# Recognition of a Spirosoma DUF2442 protein by an antibody Fv

The target is a DUF2442 domain-containing protein from Spirosoma, possibly a single domain of it.

Target sequence: MSPEPVSISELPVLANVWIDDSRVHFDLEDGRSVAWPLSWSVILTNATPEQRQRFSFSAYHVFWDELDEIIGIKNVLYPPTRLTSKQERLAT

Starting Fv: VH: QVQLVQSGAEVKKPGASVKVSCKASGYTFTRSDINWMRQAPGQGLEWMGWIYPLVGNTTYADKFQGRVTFTLDTSISTAYMELSRLRSDDTAVYYCARTLQYYEVLGGGLDIWGQGTLVTVSS VL: DVVMTQSPLSLPVTLGQPASISCRSSQSLLYDDDDSLLHWYLQKPGQSPQLLIYLASNRFSGVPDRFSGSGSGTDFTLKISRVEAEDVGVYYCMQSRKLPHTFGQGTKLEIK

Here is the predicted structure of the unmutated complex.
């Protein structure tokens, strides 16, 4: 028996990425803009301004290869500070 | 039907250039990166880089920087790879592939591949 | 560049028996707590590669459930629970965590 194709909801893709002194800015194809404080990434916070500007991006990810940092569209919409189902809970 | 259709095989002399086309259909061309890979005869796969059609930005693997150029014609949903100053060790099958669109939140997997374009470089 | 090392490079298998292919990366492929940016492909003789597994463990649409992927970080495994004749070809792992993206050397699966 072959499995049926999995259908998932489509997320918006990145239209632009830019960084100022305090935030990473993500412009999305659907017209929204999201800005992250640099403090949400220890790696970016500890980087020099010049290192922060050396990135490339695709439809789905921003890569800072010198810094070993990557931010995906999923994390843009659901920031990493959110609890996940895999995290062990003390009240289990 | 989602597909990528590549241009036909090419035979080139050393020092020439080759331009391979990759025409997309069945999906929104601008929403997925087009990746380029090559595979020399009897060898493994090698990623050459990608182009993001919505913005037009490119990334080239260092090995190909300065010799390869990715371009687009978005009006016909087509990506192009041009490799210059060809050498005999550039003989390979060249593939285009898109980044997985249905699971794009996490990216990176290549779900649709072109049929491949054999480029033979011989003196 | 992230080096992807596959083992074994040649894998003769009896029909109906299990097969296991290892892929190890020189750097962590973790994207977040749950996902490693590691993908598996099968290239059947004379064909383009086809996606089997994405993000280490998710079967791509239409891939039989005898294929499964596991692992996280640097160590990954592709398993075929019962090898069929149509499974012949070369299996590649690929990482998409860092640029340039890189492939393993390939594992050639043959029926003996």
């Amino acid at each position: 028996m072959s499995p049926e194709p999995v259908s998932i909801s489509e997320l918006p893709v990145l239209a632009n990425v830019w960084i100022d002194d305090s935030r990473v800015h993500f412009d999305l194809e659907d017209g929204r803009s999201v800005a992250w404080p640099l403090s949400w990434s220890v790696i970016l916070t500890n980087a020099t301004p010049e290192q922060r500007q050396r990135f490339s991006f695709s439809a789905y990810h921003v890569f800072w290869d010198e810094l070993d940092e990557i931010i995906g569209i999923k994390n843009v919409l659901y920031p990493p500070t959110r609890l996940t189902s895999k995290q062990e809970r003390l009240a289990t | 039907q989602v597909q990528l259709v590549q241009s036909g095989a090419e035979v080139k002399k050393p020092g020439a250039s080759v331009k391979v086309s990759c025409k997309a259909s069945g999906y929104t061309f601008t929403r997925s990166d087009i990746n380029w890979m090559r595979q020399a005869p009897g060898q493994g796969l090698e990623w050459m880089g990608w182009i993001y059609p919505l913005v037009g930005n490119t990334t080239y693997a260092d090995k190909f920087q300065g010799r390869v150029t990715f371009t687009l014609d978005t009006s016909i949903s087509t990506a192009y790879m041009e490799l210059s100053r060809l050498r005999s060790d550039d003989t390979a099958v060249y593939y285009c592939a898109r980044t997985l669109q249905y699971y794009e939140v996490l990216g990176g997997g290549l779900d649709i591949w072109g049929q491949g374009t054999l480029v033979t470089v011989s003196s | 560049d992230v080096v992807m090392t596959q083992s074994p490079l040649s894998l003769p298998v009896t029909l109906g028996q299990p097969a296991s292919i290892s892929c190890r990366s020189s750097q962590s492929l973790l994207y977040d707590d749950d996902d490693s940016l590691l993908h598996w492909y099968l290239q059947k003789p004379g064909q383009s590669p086809q996606l089997l597994i994405y993000l280490a463990s998710n079967r791509f649409s239409g891939v039989p459930d005898r294929f499964s992927g596991s692992g996280s970080g640097t160590d990954f495994t592709l398993k075929i629970s019962r090898v069929e004749a149509e499974d012949v070809g070369v299996y590649y792992c690929m990482q998409s965590r860092k640029l340039p993206h890189t492939f393993g050397q390939g594992t050639k699966l043959e029926i003996k």

The site combines an apolar stretch around target Leu11 to Ala15, a loop and strand spanning Phe57 to Phe63, and the acidic Glu29, Asp65 and Asp68. Numbering is sequential along each chain. All structures and outcomes here are computed predictions, untested by experiment. Each design edits the incumbent, the best so far, and its edits carry forward only if it becomes the new incumbent.

## 1. Heavy p.Arg31Asp and p.Asp33Glu

Heavy Arg31 forms salt bridges with target Glu10 and Glu29, while heavy Asp33 contacts target Ser58 and Ala59. Together the edits leave predicted binding about level. Heavy Asp31 faces a like charge in target Glu29, but heavy Glu33 adds a hydrogen bond to target Ser58, perhaps compensating.

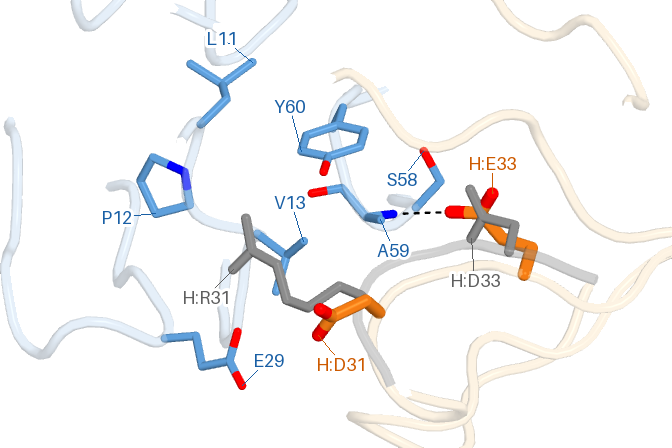
Heavy p.Arg31Asp and p.Asp33Glu near target Glu29 and Ser58, with old side chains gray, new ones orange and target residues blue. Here and below, any dashes link polar atoms that lie close in one sampled model; a bond that most other predictions lack is treated as absent in the text.

## 2. Heavy p.Asp33Glu and light p.Leu99Ser

Heavy Asp33 hydrogen-bonds to the target Ala59 backbone, and light Leu99 rests against target Phe63 and Asp65. The pair is predicted to strengthen binding, giving a new incumbent. The longer heavy Glu33 keeps its bond and adds one to target Ser58, whereas light Ser99 only grazes the target. Extra reach may help, though neither edit is isolated.

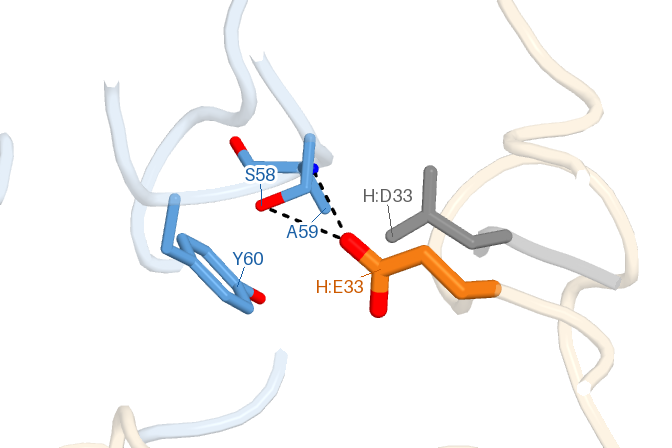
Heavy p.Asp33Glu beside target Ser58, Ala59 and Tyr60.

## 3. Heavy p.Tyr52Trp and p.Leu54Phe

Heavy Tyr52 lies against target Leu14 and Phe57 to Ala59, and heavy Leu54 against target Ala15 and Glu29. Enlarging both is predicted to weaken binding. Both new rings reach target Val13 while heavy Arg31 loses it, which suggests crowding.

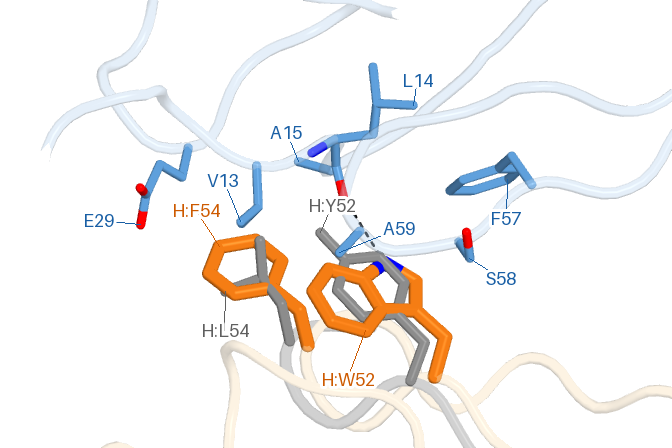
Heavy p.Tyr52Trp and p.Leu54Phe among target Val13, Ala15 and Phe57.

## 4. Heavy p.Arg31Gly and light p.Lys98Leu

Heavy Arg31 engages target Leu11, Val13, Glu29 and Tyr60, while light Lys98 merely brushes target Asp65 and Asp68. Predicted binding weakens sharply. Glycine gives up nearly all of arginine's contacts, and leucine stays peripheral but removes a positive charge near two acids. Either loss could matter.

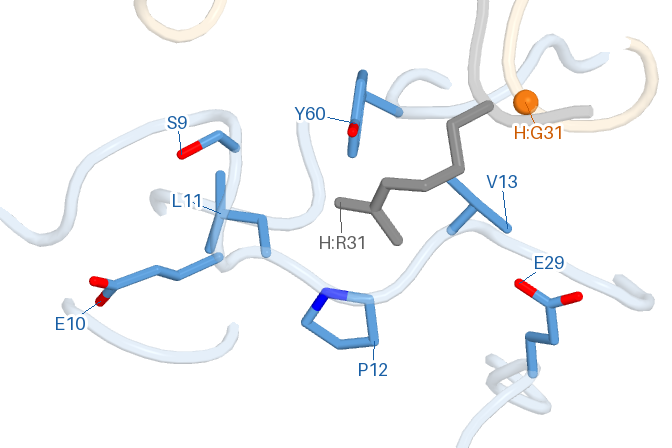
Heavy p.Arg31Gly near target Leu11, Val13 and Glu29.

## 5. Heavy p.Tyr52Leu and p.Glu104Leu

Heavy Tyr52 hydrogen-bonds to the target Leu14 backbone, and heavy Glu104 scarcely reaches target Lys74. These edits are predicted to weaken binding greatly. Heavy Leu52 loses target Leu14 and Ser58, probably fitting less well than a flat ring. Heavy Leu104 remains marginal, although the lost charge may contribute.

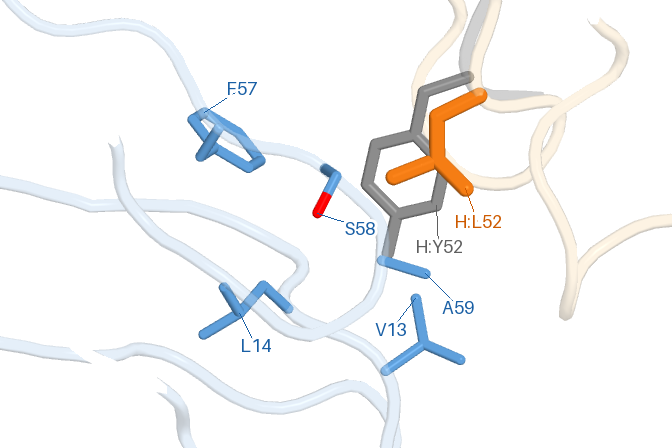
Heavy p.Tyr52Leu beside target Leu14, Phe57 and Ser58.

## 6. Heavy p.Arg31Thr and p.Gln101Glu

Heavy Arg31 pairs with target Glu29, whereas heavy Gln101 has no stable partner. Weaker binding is predicted. Heavy Thr31 retains only target Val13, and heavy Glu101 skims target Ile8 and Tyr60. Lost polar contacts or added negative charge may be responsible.

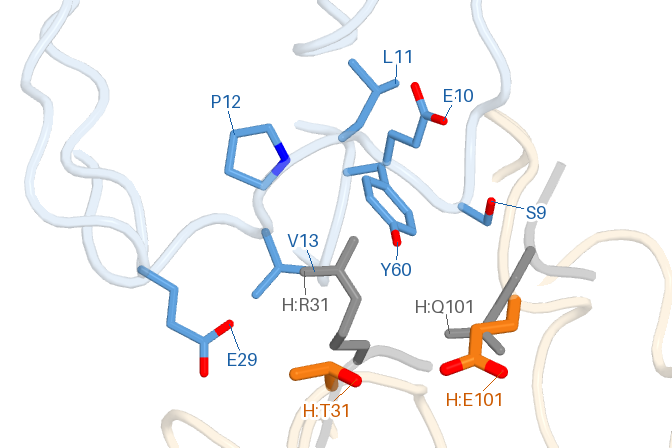
Heavy p.Arg31Thr and p.Gln101Glu near target Val13, Glu29 and Tyr60.

## 7. Heavy p.Glu33Tyr and p.Tyr103Phe

Heavy Glu33 bonds to target Ser58 and Ala59, and heavy Tyr103 leans on target Ile8, Leu11 and Lys74. The combination is predicted to weaken binding severely. The complex cannot be modelled reliably, so contacts offer no explanation.

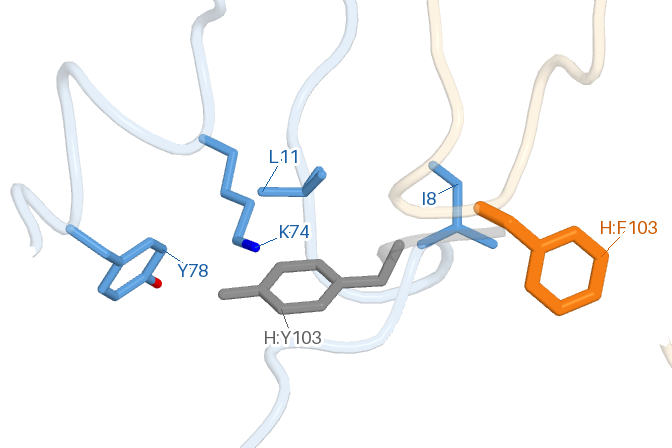
Heavy p.Tyr103Phe with target Ile8, Leu11 and Lys74.

## 8. Heavy p.Val55Tyr

Heavy Val55 sits against target Ala15 and Phe57. This edit alone is predicted to weaken binding greatly. Tyrosine gains a hydrogen bond to target Asn16 but leaves Ala15, suggesting that a compact apolar fit matters more here.

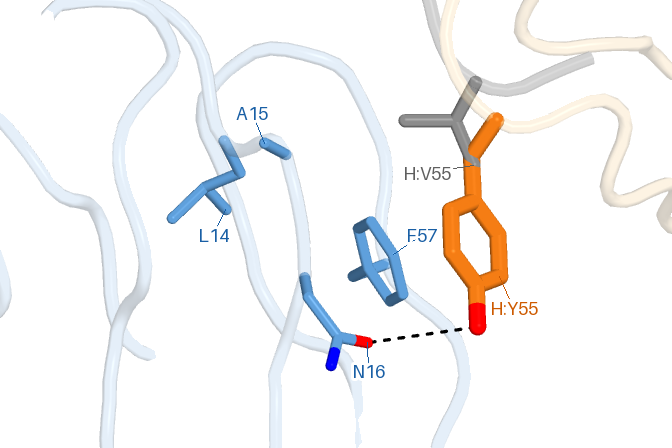
Heavy p.Val55Tyr beside target Ala15, Asn16 and Phe57.

## 9. Heavy p.Tyr102Asp and p.Gly108Gln

Neither original residue touches the target consistently. The edits are predicted to strengthen binding, and both enter the incumbent. Heavy Gln108 now lies against target Phe63, plausibly filling space that glycine leaves empty. Heavy Asp102 finds no steady partner, but could act indirectly.

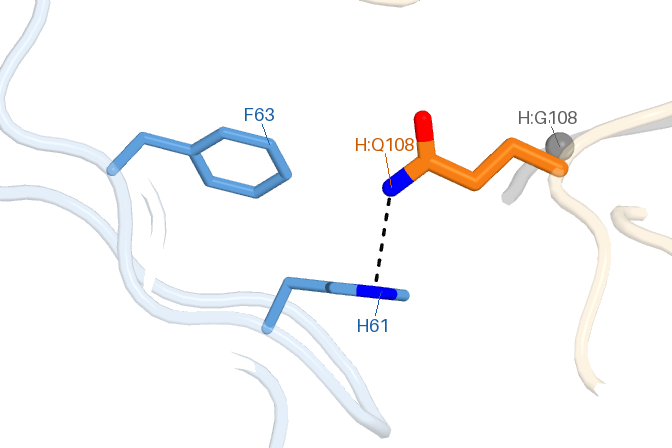
Heavy p.Gly108Gln near target His61 and Phe63.

## 10. Heavy p.Thr58Pro and light p.Asp33Glu

Heavy Thr58 makes no lasting contact, while light Asp33 meets target Thr84 and hydrogen-bonds to Ser85. Predicted binding hardly changes. Neither new residue holds the target, so these contacts with its tail appear dispensable.

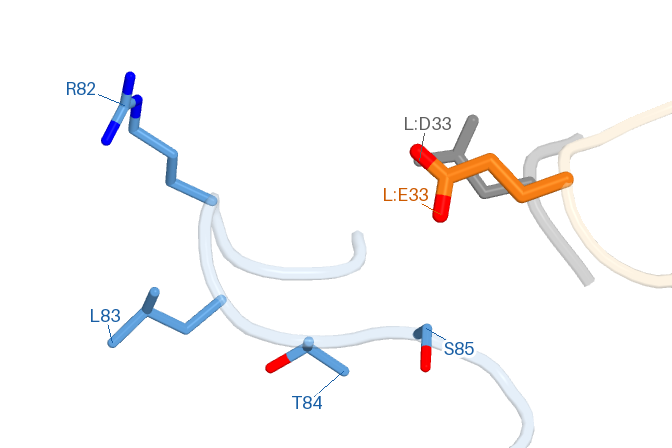
Light p.Asp33Glu near target Thr84 and Ser85.

## 11. Light p.Pro100Arg

Light Pro100 has no regular target partner. Its replacement is predicted to strengthen binding and joins the incumbent. The light Arg100 backbone hydrogen-bonds to target Asp65, which light Lys98 now also engages. Proline lacks an amide hydrogen, so the gain may owe more to the freed backbone than to arginine's charge.

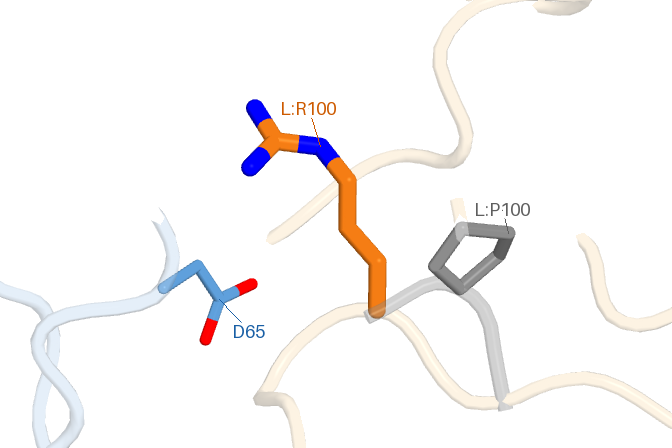
Light p.Pro100Arg beside target Asp65.

## 12. Heavy p.Glu33Leu and light p.Arg100Asn

Heavy Glu33 bonds to the target Ala59 backbone, and light Arg100 to target Asp65. Binding is predicted to weaken. Leucine keeps contact but its side chain cannot hydrogen-bond, and asparagine only grazes target Asp65. Either missing bond may count, and an available backbone amide apparently does not suffice.

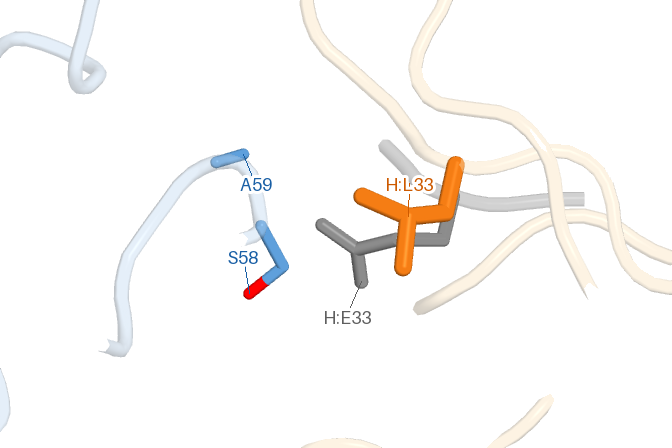
Heavy p.Glu33Leu beside target Ser58 and Ala59.

## 13. Heavy p.Tyr103Phe

Heavy Tyr103 now touches target Pro5, Ile8, Leu11 and Lys74. Removing its hydroxyl leaves predicted binding much the same. Phenylalanine keeps only target Leu11, which seems enough. This points to heavy p.Glu33Tyr as the likelier problem in design 7, although the background differs.

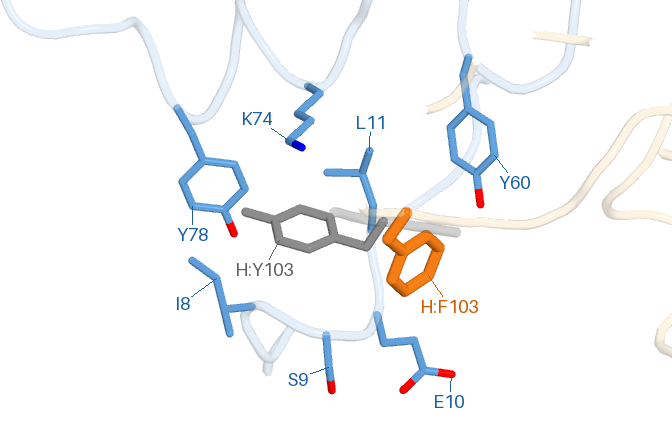
Heavy p.Tyr103Phe among target Ile8, Leu11 and Lys74.

## 14. Heavy p.Arg31Lys and light p.Ser99Met

Heavy Arg31 bonds to target Glu29 and the Leu11 backbone, and light Ser99 to target Ser56 and Asp65. The pair is predicted to weaken binding. Lysine preserves the salt bridge without the backbone bond, while methionine trades side-chain hydrogen bonds for packing. Precise polar contacts probably matter at one or both positions.

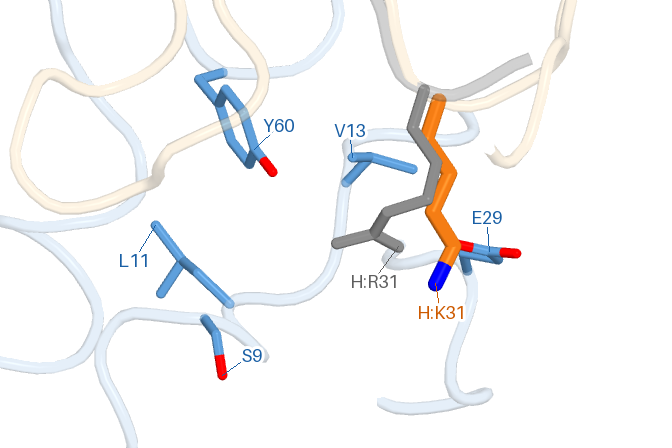
Heavy p.Arg31Lys near target Leu11, Val13 and Glu29.

## 15. Heavy p.Tyr52Glu

Heavy Tyr52 spans target Leu14 and Phe57 to Ala59. Glutamate here is predicted to weaken binding. It retains only target Ser58 and Ala59, and its charge likely suits this largely apolar spot poorly.

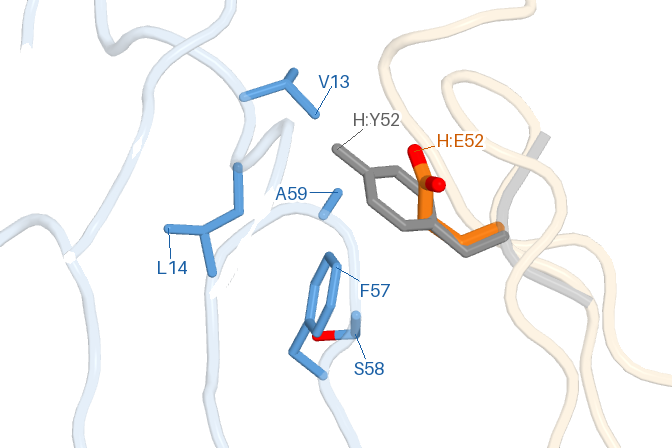
Heavy p.Tyr52Glu with target Leu14, Phe57 and Ala59.

## 16. Heavy p.Trp50Ala and p.Val55Asp

Heavy Trp50 covers target Phe57 and Ser58, and heavy Val55 meets target Ala15 and Phe57. The prediction is for weaker binding. Alanine falls out of contact and aspartate keeps only target Phe57, so reduced apolar cover is a plausible cause.

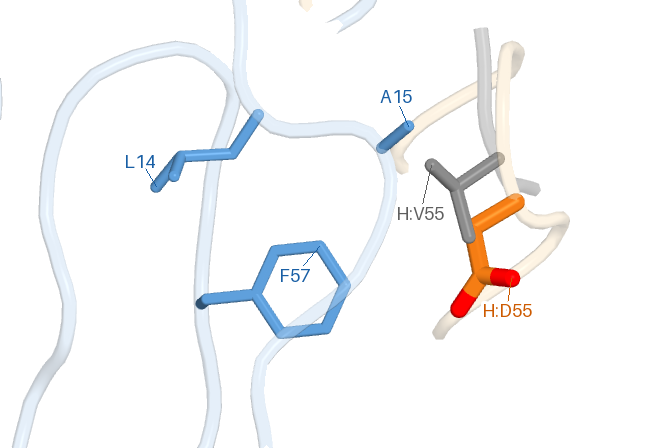
Heavy p.Val55Asp beside target Ala15 and Phe57.

## 17. Heavy p.Tyr52Phe and p.Leu106Val

Heavy Tyr52 bonds to the target Leu14 backbone, while heavy Leu106 touches target Leu11, Tyr60 and Lys74. Predicted binding holds roughly steady. Phenylalanine loses the bond but still covers target Phe57 to Ala59, and valine gives up only target Leu11. The ring seems more important than its hydroxyl.

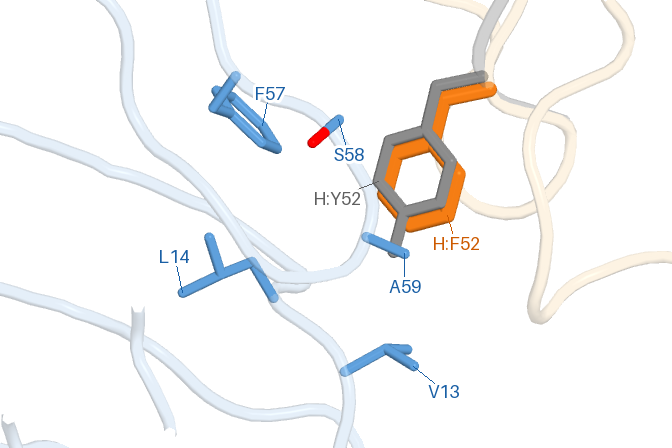
Heavy p.Tyr52Phe among target Val13, Leu14 and Phe57.

## The resulting Fv and what the target favors

Design 11 is the best overall, with predicted binding far stronger than at the start and a confidently modelled interface. It carries heavy p.Asp33Glu, p.Tyr102Asp and p.Gly108Gln, with light p.Leu99Ser and p.Pro100Arg.

Final Fv: VH: QVQLVQSGAEVKKPGASVKVSCKASGYTFTRSEINWMRQAPGQGLEWMGWIYPLVGNTTYADKFQGRVTFTLDTSISTAYMELSRLRSDDTAVYYCARTLQDYEVLGQGLDIWGQGTLVTVSS VL: DVVMTQSPLSLPVTLGQPASISCRSSQSLLYDDDDSLLHWYLQKPGQSPQLLIYLASNRFSGVPDRFSGSGSGTDFTLKISRVEAEDVGVYYCMQSRKSRHTFGQGTKLEIK

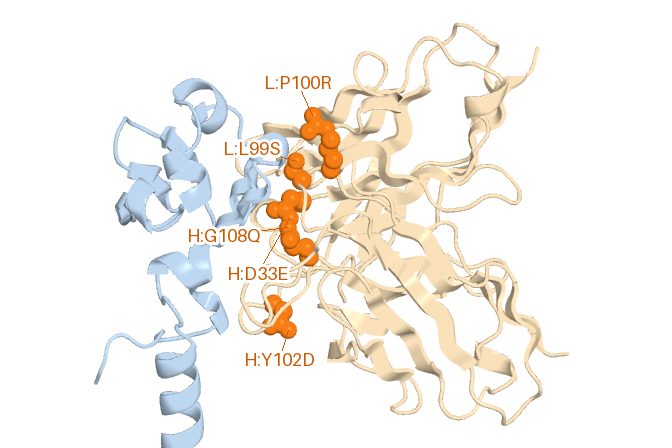
The final complex, with the target pale blue, the Fv pale orange and the changed side chains as orange spheres.

Around target Ala15 and Phe57, the predictions favor a close apolar fit: tyrosine or phenylalanine at heavy 52, compact valine at heavy 55 and probably tryptophan at heavy 50. Paired edits support, less directly, keeping arginine at heavy 31, with glutamate at heavy 33 to meet the target Ala59 backbone and glutamine at heavy 108 against target Phe63. Target Asp65 and Asp68 appear best served by a polar, basic loop of light Arg97, Lys98, Ser99 and Arg100.

The predictions disfavor a bulky ring at heavy 55, loss of the ring at heavy 52, proline at light 100 and, more tentatively, leucine or tyrosine at heavy 33.